Our target is a thiamine-binding protein domain-containing protein from the fungal order Spizellomycetales, possibly just one domain of it.

Here is the target's sequence: MKVVADFCLIPLGVGTSLTKYVAIVQQTLQASPHIKYLMHSCGTNIEGEWDHVMEAIKSCHTSLHTRHAVPRIHTTVRIGTRIDKDSSIQEKIDRVKSELESSSSSS

And here is our starting design, a 66-residue minibinder: GFENYADYARDAIKDFDDMYALVEEFPDFEQEFTIDEDGEMWANAYSNDEEDLEEYEAFYEENIAQ

Predicted complex (target, then binder):
């Protein structure tokens, strides 16, 4: 299943600066195969196959906990599905036409 | 009032398989998942339509809460 997600990862118990941990998350995503990502002001957009997206998020947790001594992490993930714009639009049009044809097919 | 908290679904889930099931059943629904500081996982669903939330909760109770 292809997904588009947005996640906000908050390291806890780490003192006064979060910039280091934001950079580590971006480095982890750069190393993650088969995903697209984009950092923004409120988190990170991530796109790919379900298993690849979830592995990338998991790797952020693992790296922060084991390599950077982050004791606690709170992560929120918002998940949606995205259909290719051209393919999705045409499929919706065809479904509407099919519905209209079954309702008023007295031509 | 308290509608923002009372009008969403917040449900304990066990793993990524539960998350997958909710996303697959409700692909157009706005869903938020939390992995808290104790490693517990939660599903939060938000909707402008209370009937959609009732359907979400029914699916959760029948298929996931077990």
């Amino acid at each position: 299943m292809k997904v588009v997600a947005d996640f906000c990862l908050i390291p806890l118990g780490v003192g006064t600066s979060l910039t280091k941990y934001v950079a580590i998350v971006q480095q982890t995503l750069q190393a993650s195969p088969h995903i697209k990502y984009l950092m923004h002001s409120c988190g990170t957009n991530i796109e790919g196959e379900w298993d690849h997206v979830m592995e990338a998020i998991k790797s952020c947790h693992t790296s922060l906990h084991t390599r950077h001594a982050v004791p606690r992490i709170h992560t929120t993930v918002r998940i949606g599905t995205r259909i290719d714009k051209d393919s999705s639009i045409q499929e919706k049009i065809d479904r509407v036409k099919s519905e209209l044809e079954s309702s008023s097919s007295s031509s | 009032g308290f509608e923002n908290y009372a009008d969403y679904a917040r449900d304990a889930i066990k793993d990524f398989d539960d998350m997958y099931a909710l996303v697959e059943e409700f692909p157009d629904f706005e869903q938020e998942f939390t992995i808290d500081e104790d490693g517990e996982m939660w599903a939060n669903a938000y909707s402008n339509d209370e009937e959609d939330l009732e359907e979400y909760e029914a699916f959760y109770e029948e298929n996931i809460a077990q």

The site spans a target helix bearing Trp50, Asp51, Met54, Lys58 and His61, and a strand running from Arg72 to Ile79, with Met1, Leu12 and Thr81 nearby. Everything you will hear about structures and binding comes from prediction, with nothing measured. We compare each mutant with the working design, the best one so far. At the outset, that design has no reliably modelled position on the target.

## Positions 35 and 36

We begin with glutamine in place of the binder's Ile35 and methionine in place of Asp36. Predicted affinity decreases. Neither version docks convincingly, so there are no contacts to explain the result, and we keep the starting design.

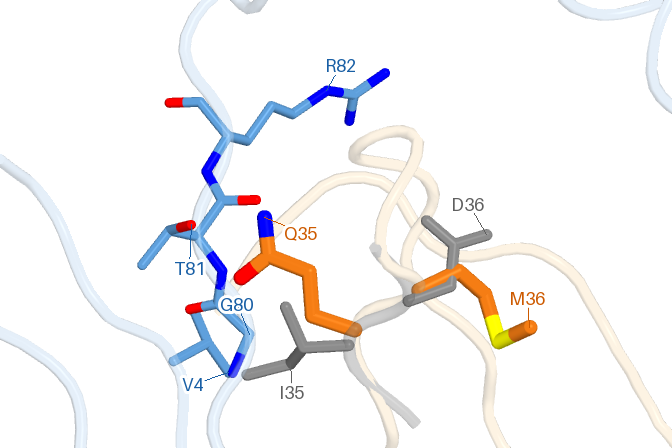
Gln35 and Met36 with target Val4, Gly80, Thr81 and Arg82, the old binder laid onto the new pose; in the close-ups, old side chains are gray, new ones orange and target residues blue. Throughout, dashed lines are the polar contacts of just the one model drawn; the text counts only contacts that most of the models share.

## Position 32

Glutamine in place of Glu32 is computed to be unfavorable. The change removes a negative charge from the binder's second strand, but with the placement still uncertain, we cannot say why that matters.

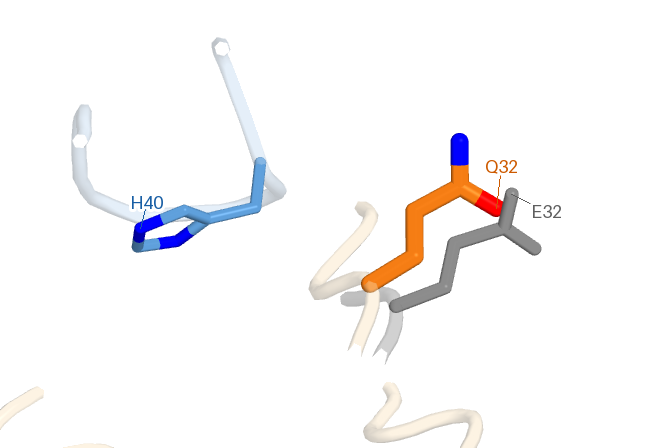
Gln32 with target His40, the old binder laid onto the new pose.

## Positions 20 and 48

Now take lysine in place of Tyr20, with aspartate in place of Asn48. This mutant is predicted to bind far more tightly, and it becomes the working design.

We now have a credible pose. Lys20, on the binder's first helix, lies against the target's Trp50, while Asp48, in a loop, makes no lasting contact. Lysine can rest its hydrocarbon stem on an aromatic ring and leave its charge exposed, here near the target's Asp51. That is a plausible explanation, but the two changes come together, so neither can claim the credit.

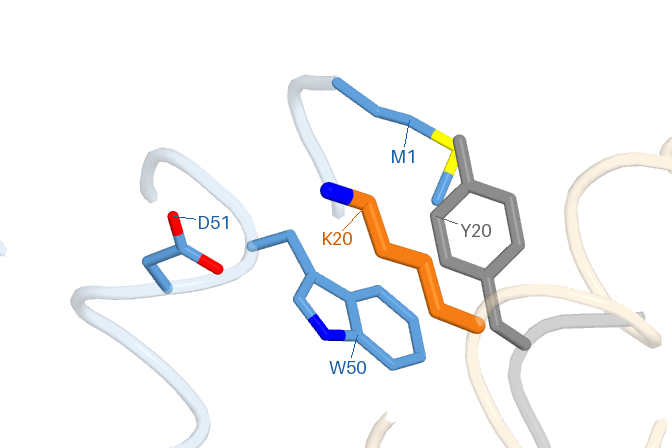
Lys20 in place of tyrosine, with target Met1, Trp50 and Asp51.

## Positions 36 and 37

With serine in place of Asp36 and phenylalanine in place of Glu37, predicted affinity falls steeply, and the pose becomes unreliable. In the working design, Asp36 only grazes the target's Ile73 and His74. Glu37, in the adjoining loop, sits against target Leu12 and Arg72 and hydrogen-bonds to His74. A phenyl ring cannot make that bond, although the serine may share the blame.

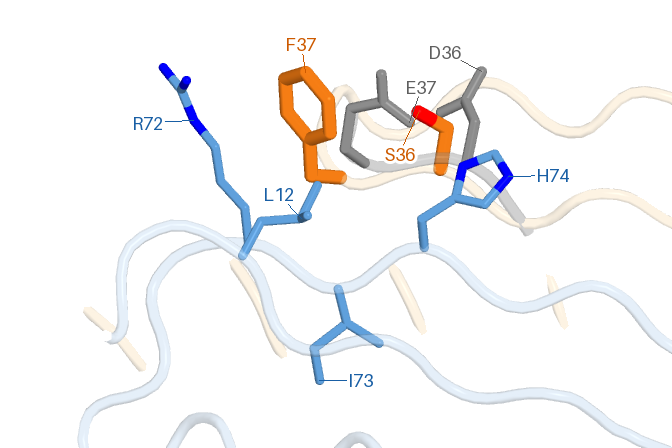
Ser36 and Phe37 with target Leu12, Arg72, Ile73 and His74.

## Position 33

Methionine in place of Phe33 is expected to enhance affinity, and we carry it forward. Both residues make a backbone hydrogen bond to the target's Val77, pairing the binder's strand with the target's. Phenylalanine leans on target Ile79, whereas methionine settles against Met54 and Val77, and the binder's Met19 gives up its own contact with Met54. A flexible side chain may simply fit better between the target's helix and strand.

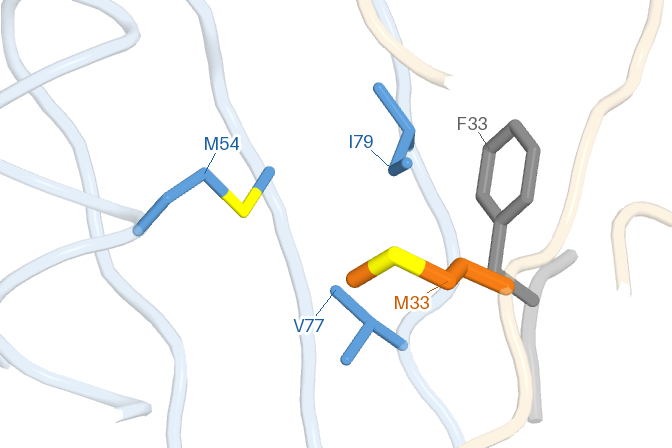
Met33 in place of phenylalanine, with target Met54, Val77 and Ile79.

## Position 4

Glycine in place of Asn4 leaves predicted affinity essentially unchanged. Neither residue engages the target consistently from this loop, and the asparagine stays.

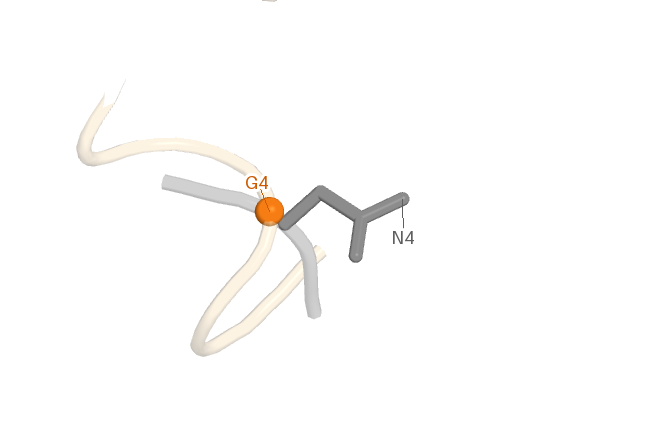
Gly4 in place of asparagine, with no target residue close enough to draw.

## Positions 32 and 36

Next we put tyrosine in place of Glu32 and threonine in place of Asp36. The mutant is far inferior by the score and cannot be placed with confidence. Glu32 normally lies across the target's Thr76 and Arg78, where an acid suits the arginine's positive charge. Losing that match may hurt, but we also lose the acid at the lightly touching position 36, and cannot separate the effects.

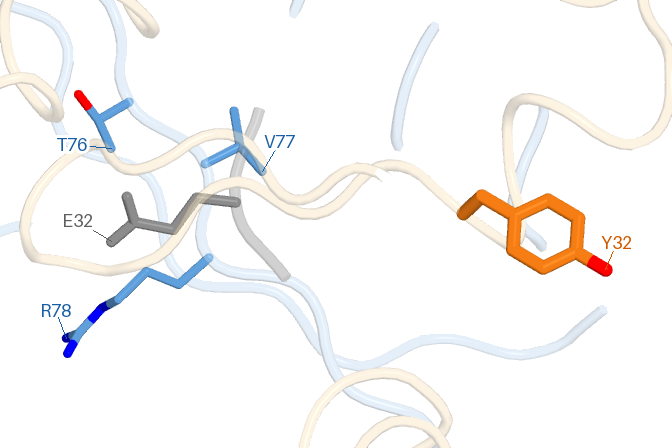
Tyr32 with target Thr76, Val77 and Arg78, the mutant laid onto the earlier design's pose.

## Position 16

Valine in place of Phe16 is computed to be about neutral. From the first helix, phenylalanine reaches the target's Met54 and Lys58, while the shorter valine reaches only Met54. The Lys58 contact therefore seems dispensable, but with no gain, we keep Phe16.

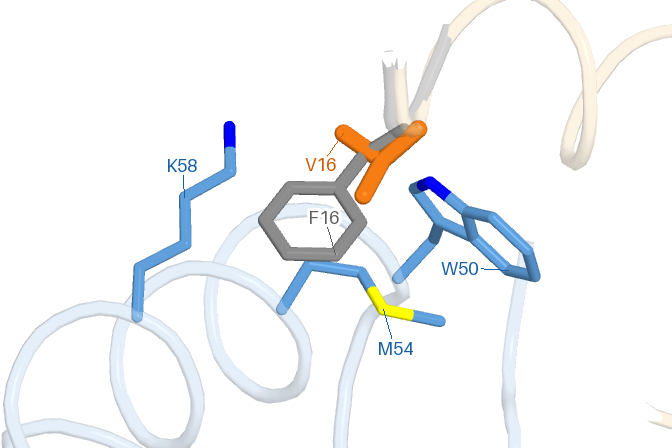
Val16 in place of phenylalanine, with target Trp50, Met54 and Lys58.

## Positions 16 and 33

What about arginine in place of Phe16, plus glycine in place of Met33? Predicted affinity decreases sharply, and the model no longer finds a convincing complex. Both original side chains cover the target's Met54. Arginine would bring a positive charge to that greasy patch, close to target Lys58, while glycine would leave a gap over Val77 and could loosen the strand. Either might be responsible.

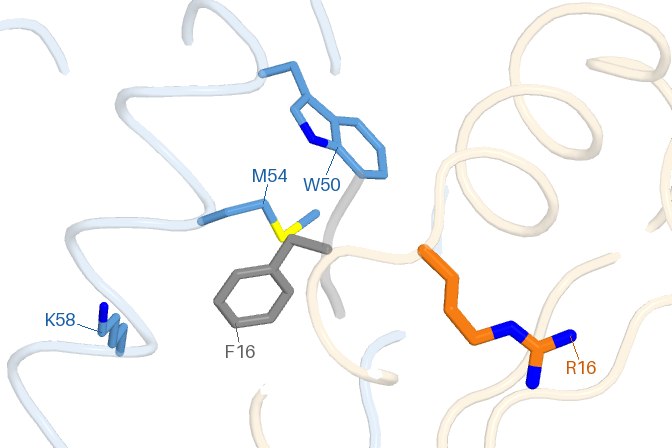
Arg16 with target Trp50, Met54 and Lys58, the mutant laid onto the earlier design's pose.

## Position 20

Phenylalanine in place of Lys20 is expected to reduce affinity greatly, and the docking becomes uncertain. In the working design, lysine touches the target's Met1 and Trp50. This change stands alone, so position 20 clearly matters. Both phenylalanine here and the original tyrosine go with unreliable poses, which suggests that a flexible, positive side chain suits this spot better than a ring.

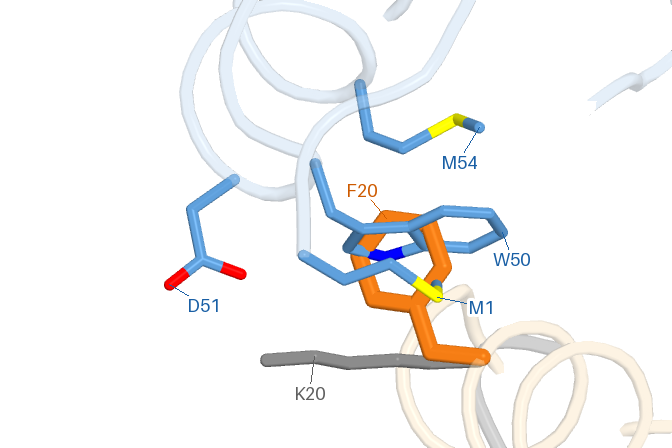
Phe20 with target Met1, Trp50, Asp51 and Met54, the mutant laid onto the earlier design's pose.

## Positions 19 and 33

Phenylalanine in place of Met19, together with leucine in place of Met33, is about level by the score. Phe19 keeps methionine's contacts with target Trp50 and Ile79 and adds Met54. Leu33 holds on to Val77, backbone bond included, but loses Met54, and the binder's Phe16 slips away from Lys58. One hydrophobic residue may be compensating for the other over Met54. We retain both methionines.

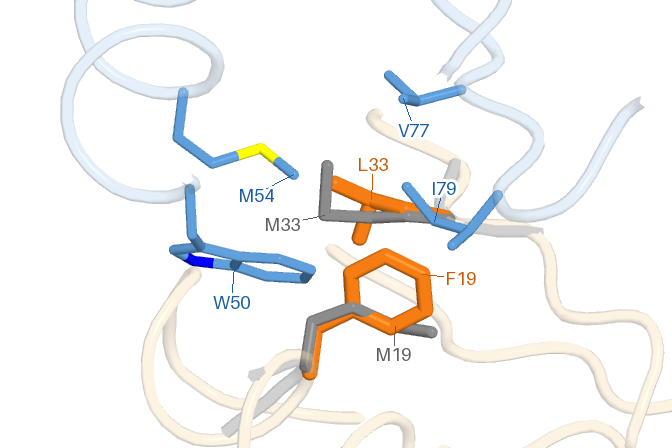
Phe19 and Leu33 with target Trp50, Met54, Val77 and Ile79.

## Position 23

With glycine in place of Val23, the binder is predicted to bind much more weakly. Valine, on the first helix, nestles among the target's Met1, Trp50 and Ile79. Glycine trades all that for a backbone hydrogen bond to Thr81. Elsewhere, the binder's Thr34 gains contact with His74, but its Met33 loses Met54, and its Asp17 comes close to the like-charged target Asp51. The vacated hydrophobic space is a likely cause, and glycine may also destabilize the helix.

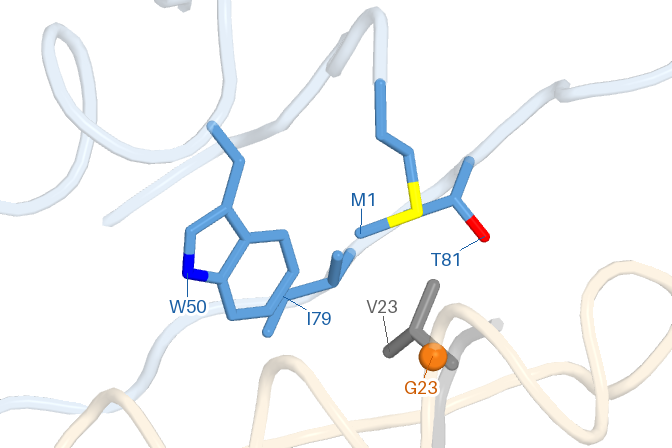
Gly23 in place of valine, with target Met1, Trp50, Ile79 and Thr81.

## Positions 35 and 37

Alanine in place of Ile35 and glutamine in place of Glu37 are, as a pair, computed to be highly unfavorable. No dependable pose remains. Ile35 ordinarily rests on the target's His61 and makes a backbone hydrogen bond to Thr75. Alanine offers much less surface, and glutamine removes the negative charge beside target Arg72, so both are plausible causes.

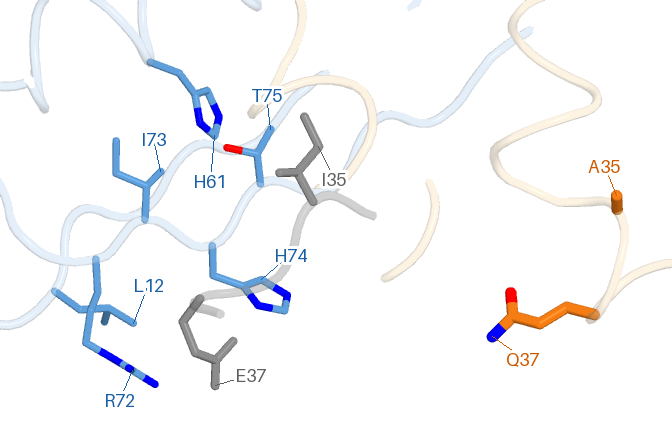
Ala35 and Gln37 with target Leu12, His61, Arg72, Ile73, His74 and Thr75, the mutant laid onto the earlier design's pose.

## Position 35

Glutamate in place of Ile35 brings a large decrease in predicted affinity, again without a trustworthy pose. Isoleucine is branched, favors strands and gives the target's His61 a nonpolar partner. Glutamate probably pays a price for burying its charge there, and it may weaken the pairing with Thr75.

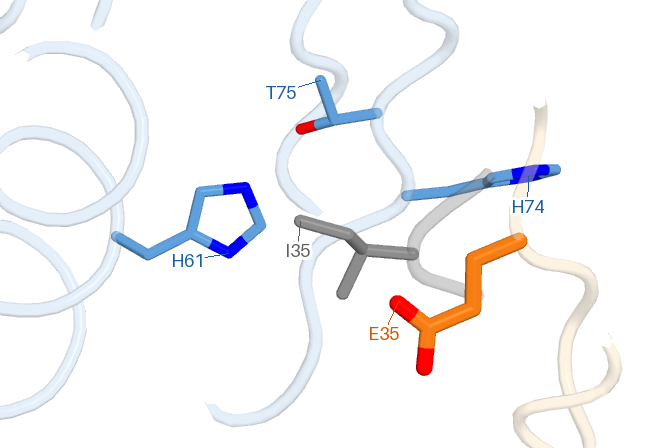
Glu35 in place of isoleucine, with target His61, His74 and Thr75.

## Position 36

Leucine in place of Asp36 is inferior by the score. Both residues just brush the target's Ile73 and His74, so the direct contacts explain little. Elsewhere, the binder's Thr34 picks up His74, its Phe16 loses Lys58, and its Asp38 loses a salt bridge to Arg72. Perhaps aspartate helps position the neighboring acidic loop.

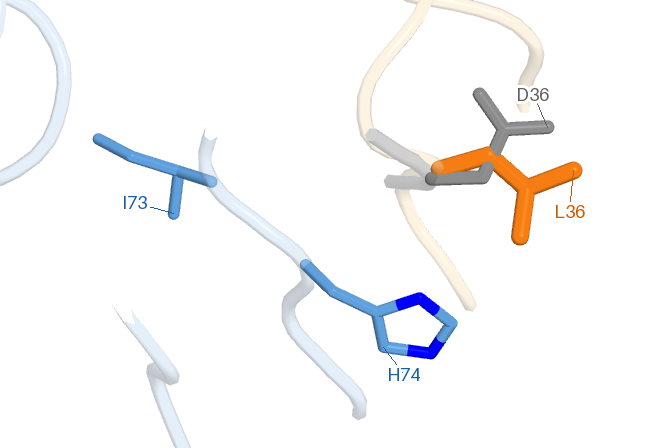
Leu36 in place of aspartate, with target Ile73 and His74.

## Positions 3 and 34

With serine in place of Glu3 and valine in place of Thr34, predicted affinity increases, and we adopt both changes. The contacts do not show why. Position 3, in a loop, has no stable target contact either way, and Val34 skims the target's His74, Thr75 and Thr76 just as threonine does. Valine may steady the strand, but we cannot apportion the gain.

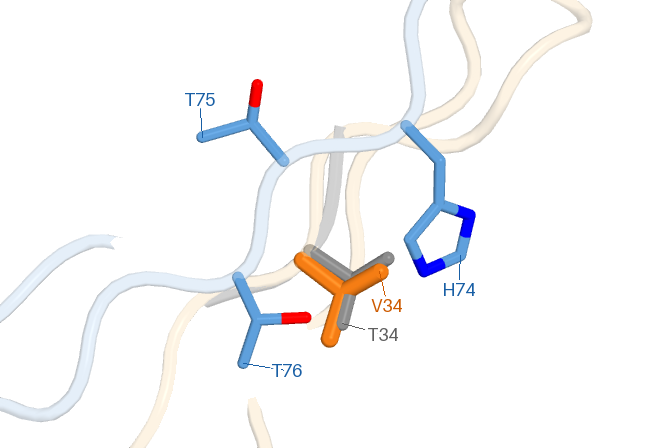
Val34 in place of threonine, with target His74, Thr75 and Thr76.

## The design and its target

That mutant is our best overall, carrying Ser3, Lys20, Met33, Val34 and Asp48. It is predicted to bind far more tightly than the starting design, with a confidently modelled interface.

Its sequence is: GFSNYADYARDAIKDFDDMKALVEEFPDFEQEMVIDEDGEMWANAYSDDEEDLEEYEAFYEENIAQ

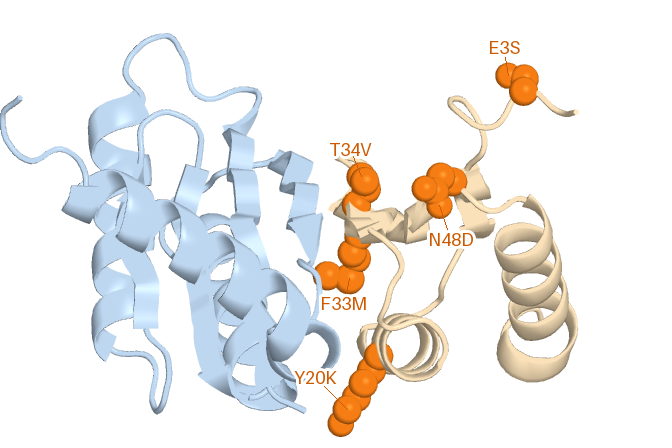
The whole final complex, with the target pale blue, the binder pale orange and side chains that differ from the start as orange spheres.

So what does this target want? The predictions favor a binder strand that pairs with the target's, through backbone bonds from Gln31 to Ile79, Met33 to Val77 and Ile35 to Thr75. Along that strand, they favor a flexible hydrophobic residue at 33 and a branched one at 35. Acids complement the target's arginines: the binder's Glu30 forms a salt bridge with Arg78, Glu32 lies against it, and Glu37 sits by Arg72 while hydrogen-bonding to His74.

On the binder's helix, the predictions favor hydrophobic residues at 16, 19 and 23 to cover target Met54, Trp50, Ile79 and Met1, with some latitude in size at 16 and perhaps 19. Lysine suits position 20, where in the final model it rests on Trp50 and forms a salt bridge with Asp51.

The predictions argue against an aromatic ring at 20, glycine at 23, glutamate at 35 and leucine at 36. Removing the acids at 32 and 37, or the hydrophobic cover at 16 and 33 together, also looks risky, though much of that evidence comes from paired changes.